# Trials on a minibinder for a Streptomyces N-acetyltransferase

Target, an N-acetyltransferase from Streptomyces: MAAAAAPAAPAPRTYGWRPPAEADRAALAERARPYVTRQADERDLPAIGRFEAEIARVSFGEDAIDDPARWESRLGRAMEKSKEGMIVAHRPGGEPVGWCWVSINQNAMTGDRYANFRSLAVSPLDNRGDVAELLLTAGLEFCLANGITEVVGRVHVGNVPMRTVYRKFGFDPTSLSMKLFLPKEREDGPR

Starting binder: SVEKFLEGQRRFLAEHKEFLKEFRRKNPGGSATFEEFKEADDAFFDAFTERYPEYLANDVYYPVQ

Structure prediction before any mutation:
């Protein structure tokens, strides 16, 4: 039996993150004890609204929309769209101590589906880093379960903790966000 | 704490501004490639986190937009 020679395969893509093997998953779960993750539901809206308000306040200061009720309304509508990765971390039977939020979107110019990694927050815990890793792992697995292999995240250049998490998970910078402030109609002066 | 997070952000931005000035002085007229910049910037980031590990620990705030 002779097989025709296959064309040379393209070089495999290097991935910074892969679904953890069983042993690695068990080790992460042990480090994150007693916290576990689950899909958020409507009971979680007050807690995740507080997380989002806090993220906004930390990110934008006085300009932030930091009203938890407005965040609850937006998050409730997003939750009704069946394609949102909204995941909480909690003690079994307890209130959420963290969450992550991944949205599935479509590139308007190519039609390709991708995910926006929108939020990651964890309350002050002794094992906060492990809980953050647990949440991000669950969010990326949500993406894979939905056939999404491109995940995009944004982060302020000075947000060292989140940049460290992104680097650990293999996110790579691919673009720069540039900002220019223009003067208002006219700077004060003789007129 | 939020306070520690904001302190780390302020310090990072201040030190990074000085890094950028020095990088531009050493590479006038855009003589460095993007890859050379990325390597230097990554090294700056790693050095910062080694010097100030307290800005990585126990902060709950990971703003992502």
């Amino acid at each position: 039996m002779a097989a025709a020679a296959a064309p040379a395969a393209p070089a495999p893509r290097t991935y910074g993150w892969r679904p953890p093997a069983e042993a690695d998953r068990a080790a992460l779960a042990e480090r994150a004890r007693p916290y576990v993750t689950r899909q958020a539901d409507e009971r979680d809206l007050p807690a995740i609204g507080r997380f989002e308000a806090e993220i906004a306040r930390v990110s934008f200061g006085e300009d932030a929309i930091d009203d938890p009720a407005r965040w609850e309304s937006r998050l409730g509508r997003a939750m009704e769209k069946s394609k949102e990765g909204m995941i909480v971390a909690h003690r079994p039977g307890g209130e959420p101590v963290g969450w992550c939020w991944v949205s599935i979107n479509q590139n308007a110019m190519t039609g390709d589906r991708y995910a926006n990694f929108r939020s990651l927050a964890v309350s002050p815990l002794d094992n906060r880093g492990d809980v953050a890793e647990l949440l991000l792992t669950a969010g990326l697995e949500f993406c894979l379960a939905n056939g999404i292999t491109e995940v995009v995240g944004r982060v302020h250049v000075g947000n060292v903790p989140m940049r460290t998490v992104y680097r650990k998970f293999g996110f790579d910078p691919t673009s720069l966000s540039m900002k220019l402030f223009l003067p208002k109609e006219r700077e004060d002066g003789p007129r | 704490s939020v306070e520690k997070f904001l302190e780390g952000q302020r310090r990072f931005l201040a030190e990074h501004k000085e890094f950028l000035k020095e990088f531009r002085r050493k590479n006038p007229g855009g003589s460095a490639t993007f890859e050379e910049f990325k390597e230097a910037d990554d090294a700056f980031f790693d050095a910062f986190t080694e010097r100030y590990p307290e800005y990585l620990a126990n902060d709950v705030y990971y703003p992502v937009q």

All structures and binding effects here are computed, not measured.

## Trial 1

Would the binder replacements Phe12→Trp, Tyr61→Ser and Gln65→Glu be worth keeping?

Prediction: No, binding declines. Tyr61 hydrogen-bonds to target Glu54 and packs against it, whereas the small serine only meets target Ile55. Trp12 keeps the phenylalanine's partners, and Glu65 rests against target Arg118. The lost Glu54 contact is a plausible cost, though it is not tested alone.

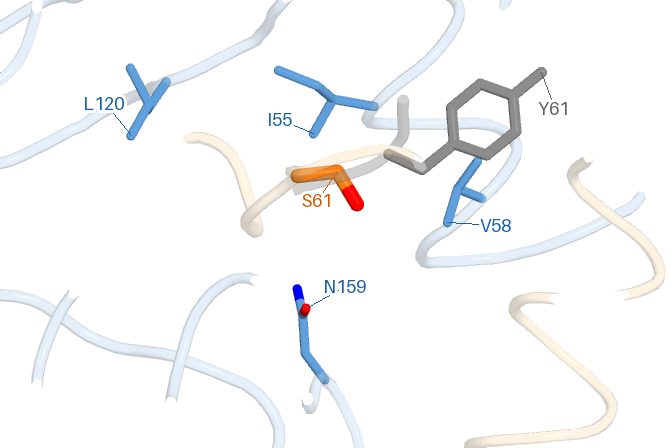
Tyr61→Ser near target Ile55 and Val58, with the old binder laid onto the new pose (old side chain gray, new orange, target blue). Each close-up shows one of several predicted models, with close polar atoms joined by dashes; only those that persist from model to model count as bonds in the text.

## Trial 2

In what direction, if any, would Leu56→Phe, Ala57→Leu and Asp59→Glu move binding?

Prediction: Downward. Binder Leu56 had nestled against target Val160 and Thr164, while the other two residues grazed target Arg128. All three replacements are larger, so crowding is conceivable, but the variant cannot be placed reliably enough to tell.

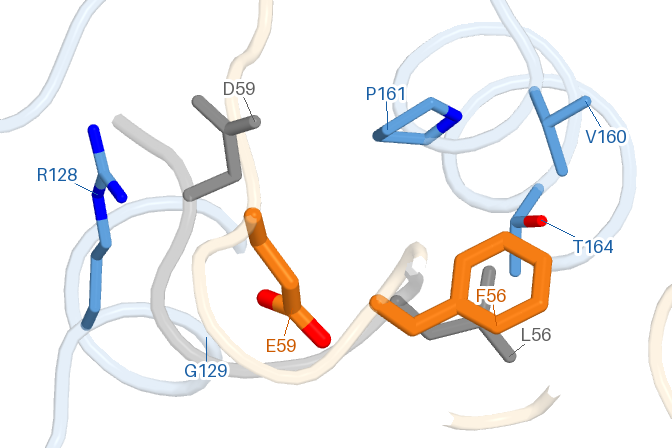
Leu56→Phe and Asp59→Glu near target Arg128, Val160 and Thr164.

## Trial 3

What do Ala57→Thr and Val64→Ala do to the binder's affinity?

Prediction: They raise it. Thr57, in the binder's third helix, has no lasting target contact, and Ala64, in its tail, only brushes target Ile55. The old residues contributed little either, so the contacts leave the gain unexplained. This variant becomes the working design.

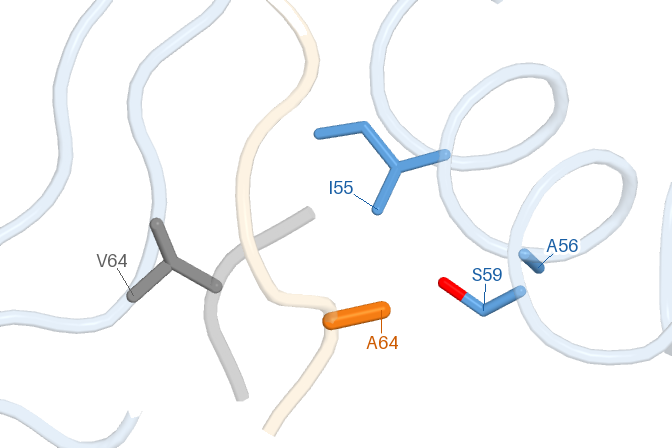
Val64→Ala near target Ile55, Ala56 and Ser59, with the old binder laid onto the new pose.

## Trial 4

With Gln9→Arg and Asp42→Trp, does the binder retain, exceed or fall short of the working design's binding?

Prediction: It exceeds it. In the first helix, Arg9 still lies against target His156 and Gly158, but its longer side chain hydrogen-bonds to the backbone of target Val58 instead of to His156. In the second helix, Trp42 trades a salt bridge with target Arg167 for packing against it, and binder Phe34 gains target Pro173 and Thr174. A broad ring can cover an arginine's long side chain, which may repay the lost charge pair. Both replacements carry forward.

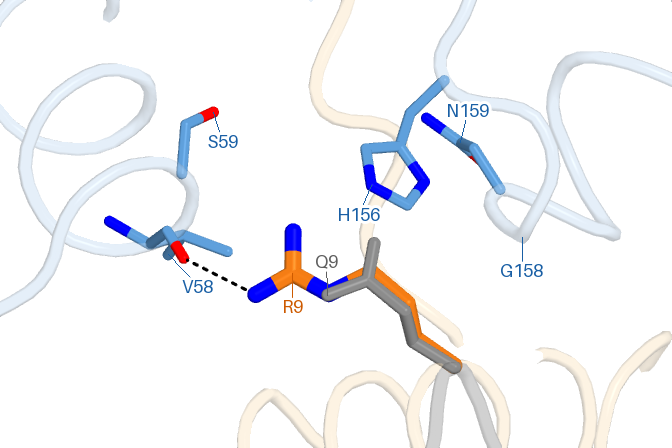
Gln9→Arg near target Val58, His156 and Gly158.

## Trial 5

If Tyr61→Leu and Tyr62→Phe were adopted in the binder's strand, would binding benefit?

Prediction: Not especially; it barely changes. Position 61 moves from target Arg128 to Pro161. Tyr62, only skimming target Leu120 and Met162 at this stage, gives way to a phenylalanine against target Ile55. These look like even trades, and the working design stays.

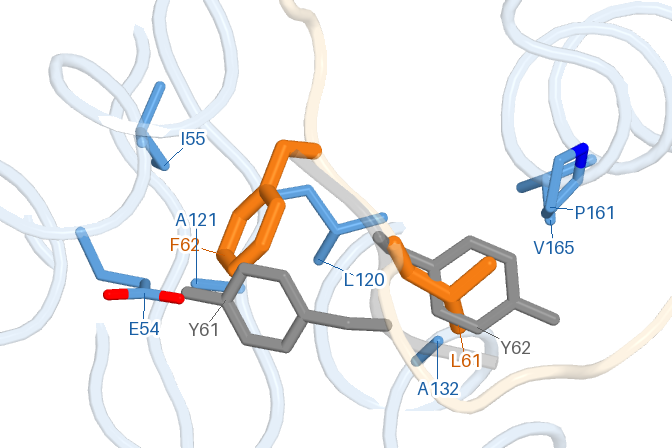
Tyr61→Leu and Tyr62→Phe near target Ile55, Leu120 and Pro161.

## Trial 6

Which way, if any, would Phe12→Tyr, Lys38→Leu and Asp41→Thr shift binding?

Prediction: Downward. The binder loses its salt bridges from Lys38 to target Asp172 and from Asp41 to target Arg163, along with the lysine's hydrogen bond to the target's Pro173 backbone. Tyr12 gains a hydrogen bond to Arg163 but leaves target Val160. Neutralizing well-paired charges probably costs more than the hydroxyl returns.

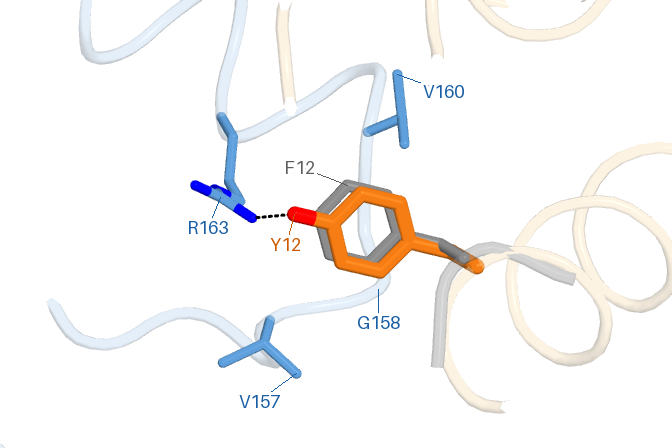
Phe12→Tyr near target Val157, Gly158, Val160 and Arg163.

## Trial 7

What do His16→Arg, Thr33→Ser and Arg51→Lys do to affinity?

Prediction: They raise it. Binder Arg16 packs against target Val157, which the histidine hardly reached, although it brings positive charge near target Arg163. Positions 33 and 51 make no consistent target contact before or after. The added packing may help, but the credit is shared, and all three enter the working design.

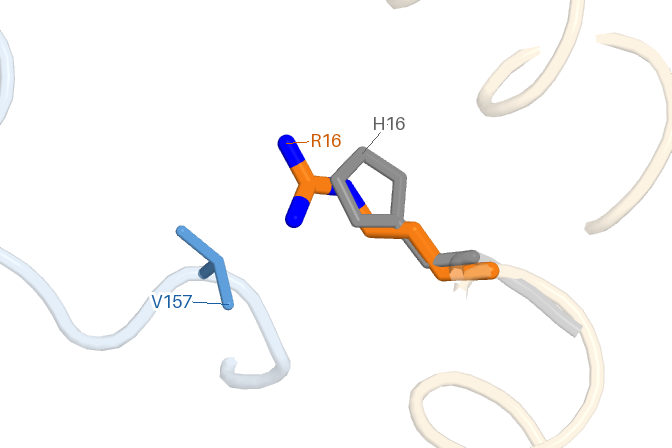
His16→Arg beside target Val157.

## Trial 8

Does a binder with Leu6→Asp, Lys38→Asp and Phe48→Ala match, exceed or fall short of the working design?

Prediction: Its binding falls far short. Asp38 still touches target Pro173 but loses the backbone hydrogen bond there, and being negative it cannot pair with target Asp172. Ala48 no longer reaches target Val160, and Asp6 loses a faint touch on target Val58. Removing two bulky nonpolar side chains might also loosen the binder's fold.

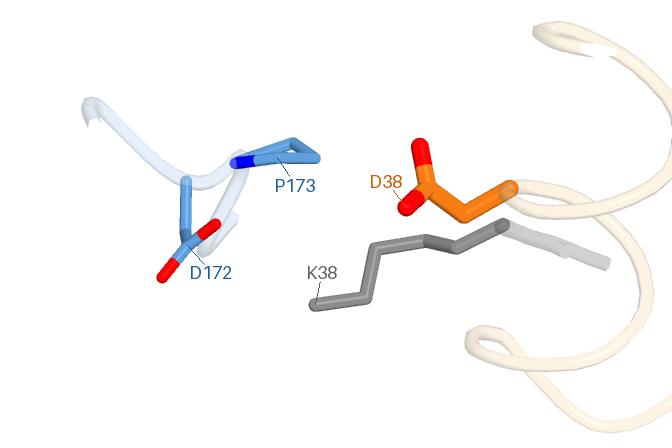
Lys38→Asp near target Asp172 and Pro173.

## Trial 9

Would Asn58→Leu and Tyr62→Phe be worth adopting?

Prediction: No, binding declines. In the current working design, binder Tyr62 is modelled deep among target Phe117, Arg118, Ser119, Met162 and Tyr166, hydrogen-bonding to Tyr166 and to the backbones of target Phe117 and Arg154. Phenylalanine lacks the hydroxyl and relocates to target Ile55 and Val58. Binder Leu58 also loses the asparagine's hydrogen bond to target Gly129, though its backbone bonds to target Arg128. Tyr62 now has an anchoring role to lose, which may explain the contrast with trial 5.

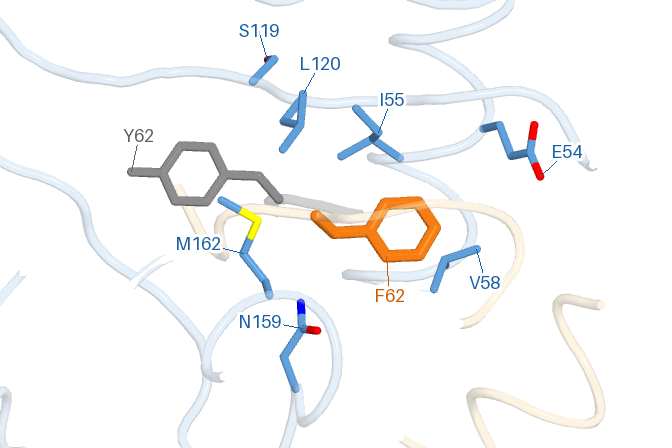
Tyr62→Phe near target Ile55, Val58, Ser119 and Met162.

## Trial 10

In what direction, if any, would Phe12→Trp and Phe45→Asn move binding?

Prediction: Sharply downward. The two binder phenylalanines share target Val160, with Phe12 also covering target Val157 and Gly158, and Phe45 target Arg163. Enlarging one and making the other small and polar could spoil this nonpolar cluster, but the variant's pose is too uncertain to show how.

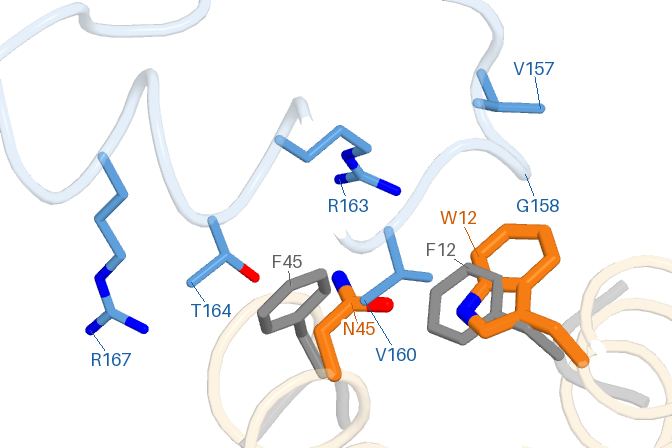
Phe12→Trp and Phe45→Asn near target Val157, Val160 and Arg163.

## Trial 11

What do Leu56→Phe and Asn58→Ser do to affinity?

Prediction: They lower it. Binder Phe56 gives up the leucine's packing on target Val160 and only grazes target Thr164. The shorter Ser58 loses both the packing on target Arg128 and the hydrogen bond to target Gly129. Binder Val60 and Tyr62 pick up contacts with Arg128, apparently without making up the difference.

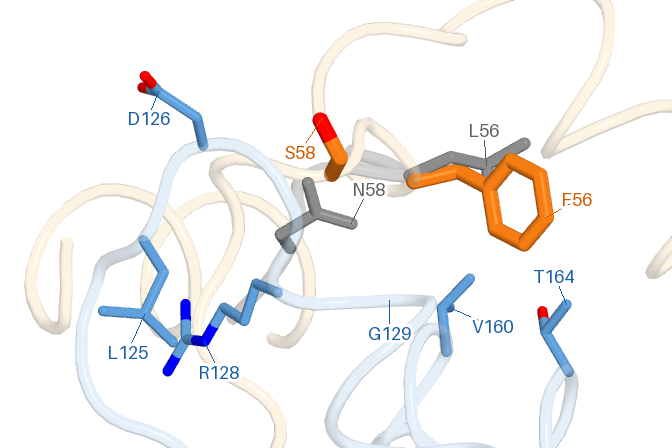
Leu56→Phe and Asn58→Ser near target Arg128, Gly129, Val160 and Thr164.

## Trial 12

With Tyr55→Glu, Leu56→Val and Pro63→Gly, is the working design's binding retained, exceeded or missed?

Prediction: Exceeded. Binder Val56 packs on target Thr164 instead of Val160, while positions 55 and 63 touch the target only lightly before and after. New backbone hydrogen bonds join binder Thr57 to target Arg128 and binder Val60 to target Val122. Exchanging rigid proline for flexible glycine may let the binder's strand settle against the target's. All three replacements carry forward.

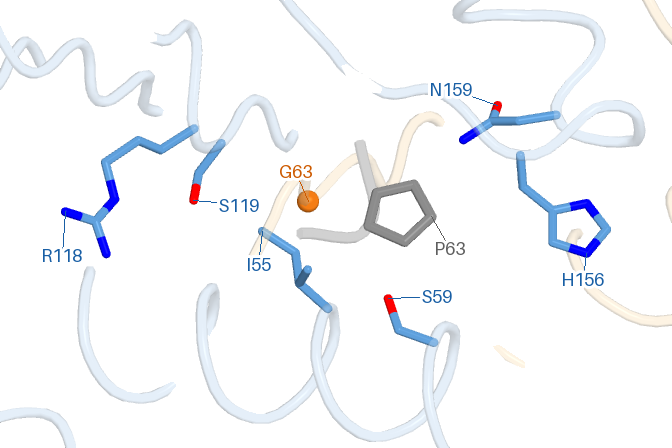
Pro63→Gly near target Ile55, Arg118 and Ser119.

## Trial 13

If Leu6→Ile and Phe48→Leu were adopted, would they be worth keeping?

Prediction: No, binding declines steeply. The old residues only brush target Val58 and Val160, respectively, and the new ones make no lasting contact. Farther away, binder Val60 loses its packing and backbone pairing with target Val122. So large an effect from such mild changes suggests that one or both positions support the binder's shape.

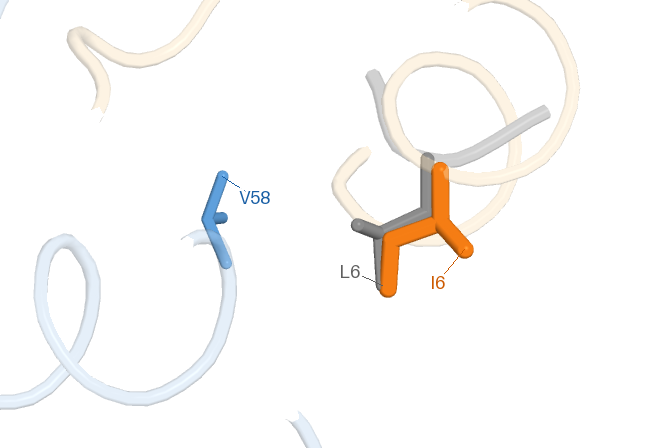
Leu6→Ile near target Val58.

## Trial 14

Where, if anywhere, would Phe5→Leu, Phe45→Thr and Tyr62→Phe take binding?

Prediction: Far downward. Binder Leu5 loses the ring's packing on target Val58 and Asn159, and Thr45 keeps target Val160 but not Arg163. Phe62 again leaves the tyrosine's pocket, this time for target Glu54 and Val58. With all three of the binder's contact elements weakened together, no single replacement can be blamed.

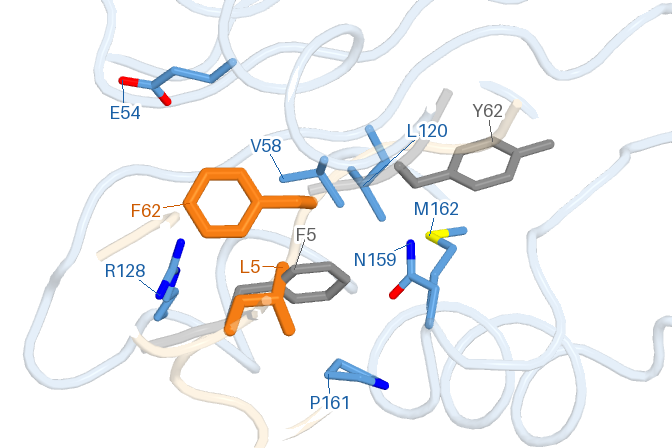
Phe5→Leu and Tyr62→Phe near target Glu54, Val58, Leu120 and Asn159.

## Trial 15

What do Phe34→Thr and Tyr62→Lys do to affinity?

Prediction: They lower it. Binder Phe34 lay along the target loop from Pro173 to Leu176, and threonine loses that contact. Lys62 stays in the pocket, still hydrogen-bonding to the backbones of target Phe117 and Arg154, but loses target Tyr166 and Val155. A hydrogen-bond donor thus seems to hold this site, while the tyrosine ring fills it more completely.

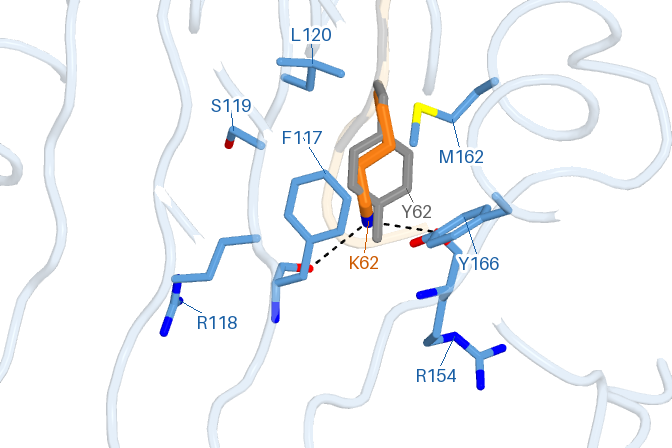
Tyr62→Lys among target Phe117, Arg154, Met162 and Tyr166.

## The final design

The best design overall comes from trial 12 and includes the replacements from trials 3, 4 and 7. It is predicted to bind far better than the starting binder, with a confidently modelled interface.

Final binder: SVEKFLEGRRRFLAERKEFLKEFRRKNPGGSASFEEFKEADWAFFDAFTEKYPEEVTNDVYYGAQ

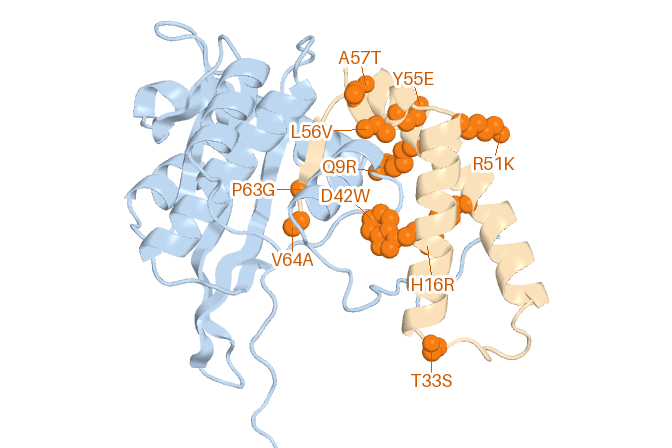
The final complex, with the target pale blue, the binder pale orange and side chains that differ from the start as orange spheres.

## What this target wants

The predictions favor aromatic cover on the target's exposed surfaces: binder Phe5 on Val58, Phe12 and Phe45 around Val160, Phe34 along the Pro173 loop, and Trp42 on Arg163 and Arg167. Binder Arg9 and Arg16 add long side chains against target His156 and Val157. Complementary charges complete this face, with binder Lys38 paired to target Asp172, Asp41 to Arg163, and Asp46 to Arg167.

In the binder's strand, they favor Tyr62, whose ring and hydroxyl both engage the pocket by target Phe117 and Tyr166. Around it, binder Val60, Tyr62 and Ala64 pair their backbones with target Val122, Leu120 and Arg118, and small residues suit positions 63 and 64.

The predictions disfavor larger rings at binder position 12, phenylalanine at 56, loss of the charge at 38 or the rings at 34 and 45, and replacing Tyr62 once it is seated. Changing Leu6 and Phe48 together is also best avoided, despite their slight target contact. Because every trial combines replacements, these preferences are firmer for groups of residues than for any one alone.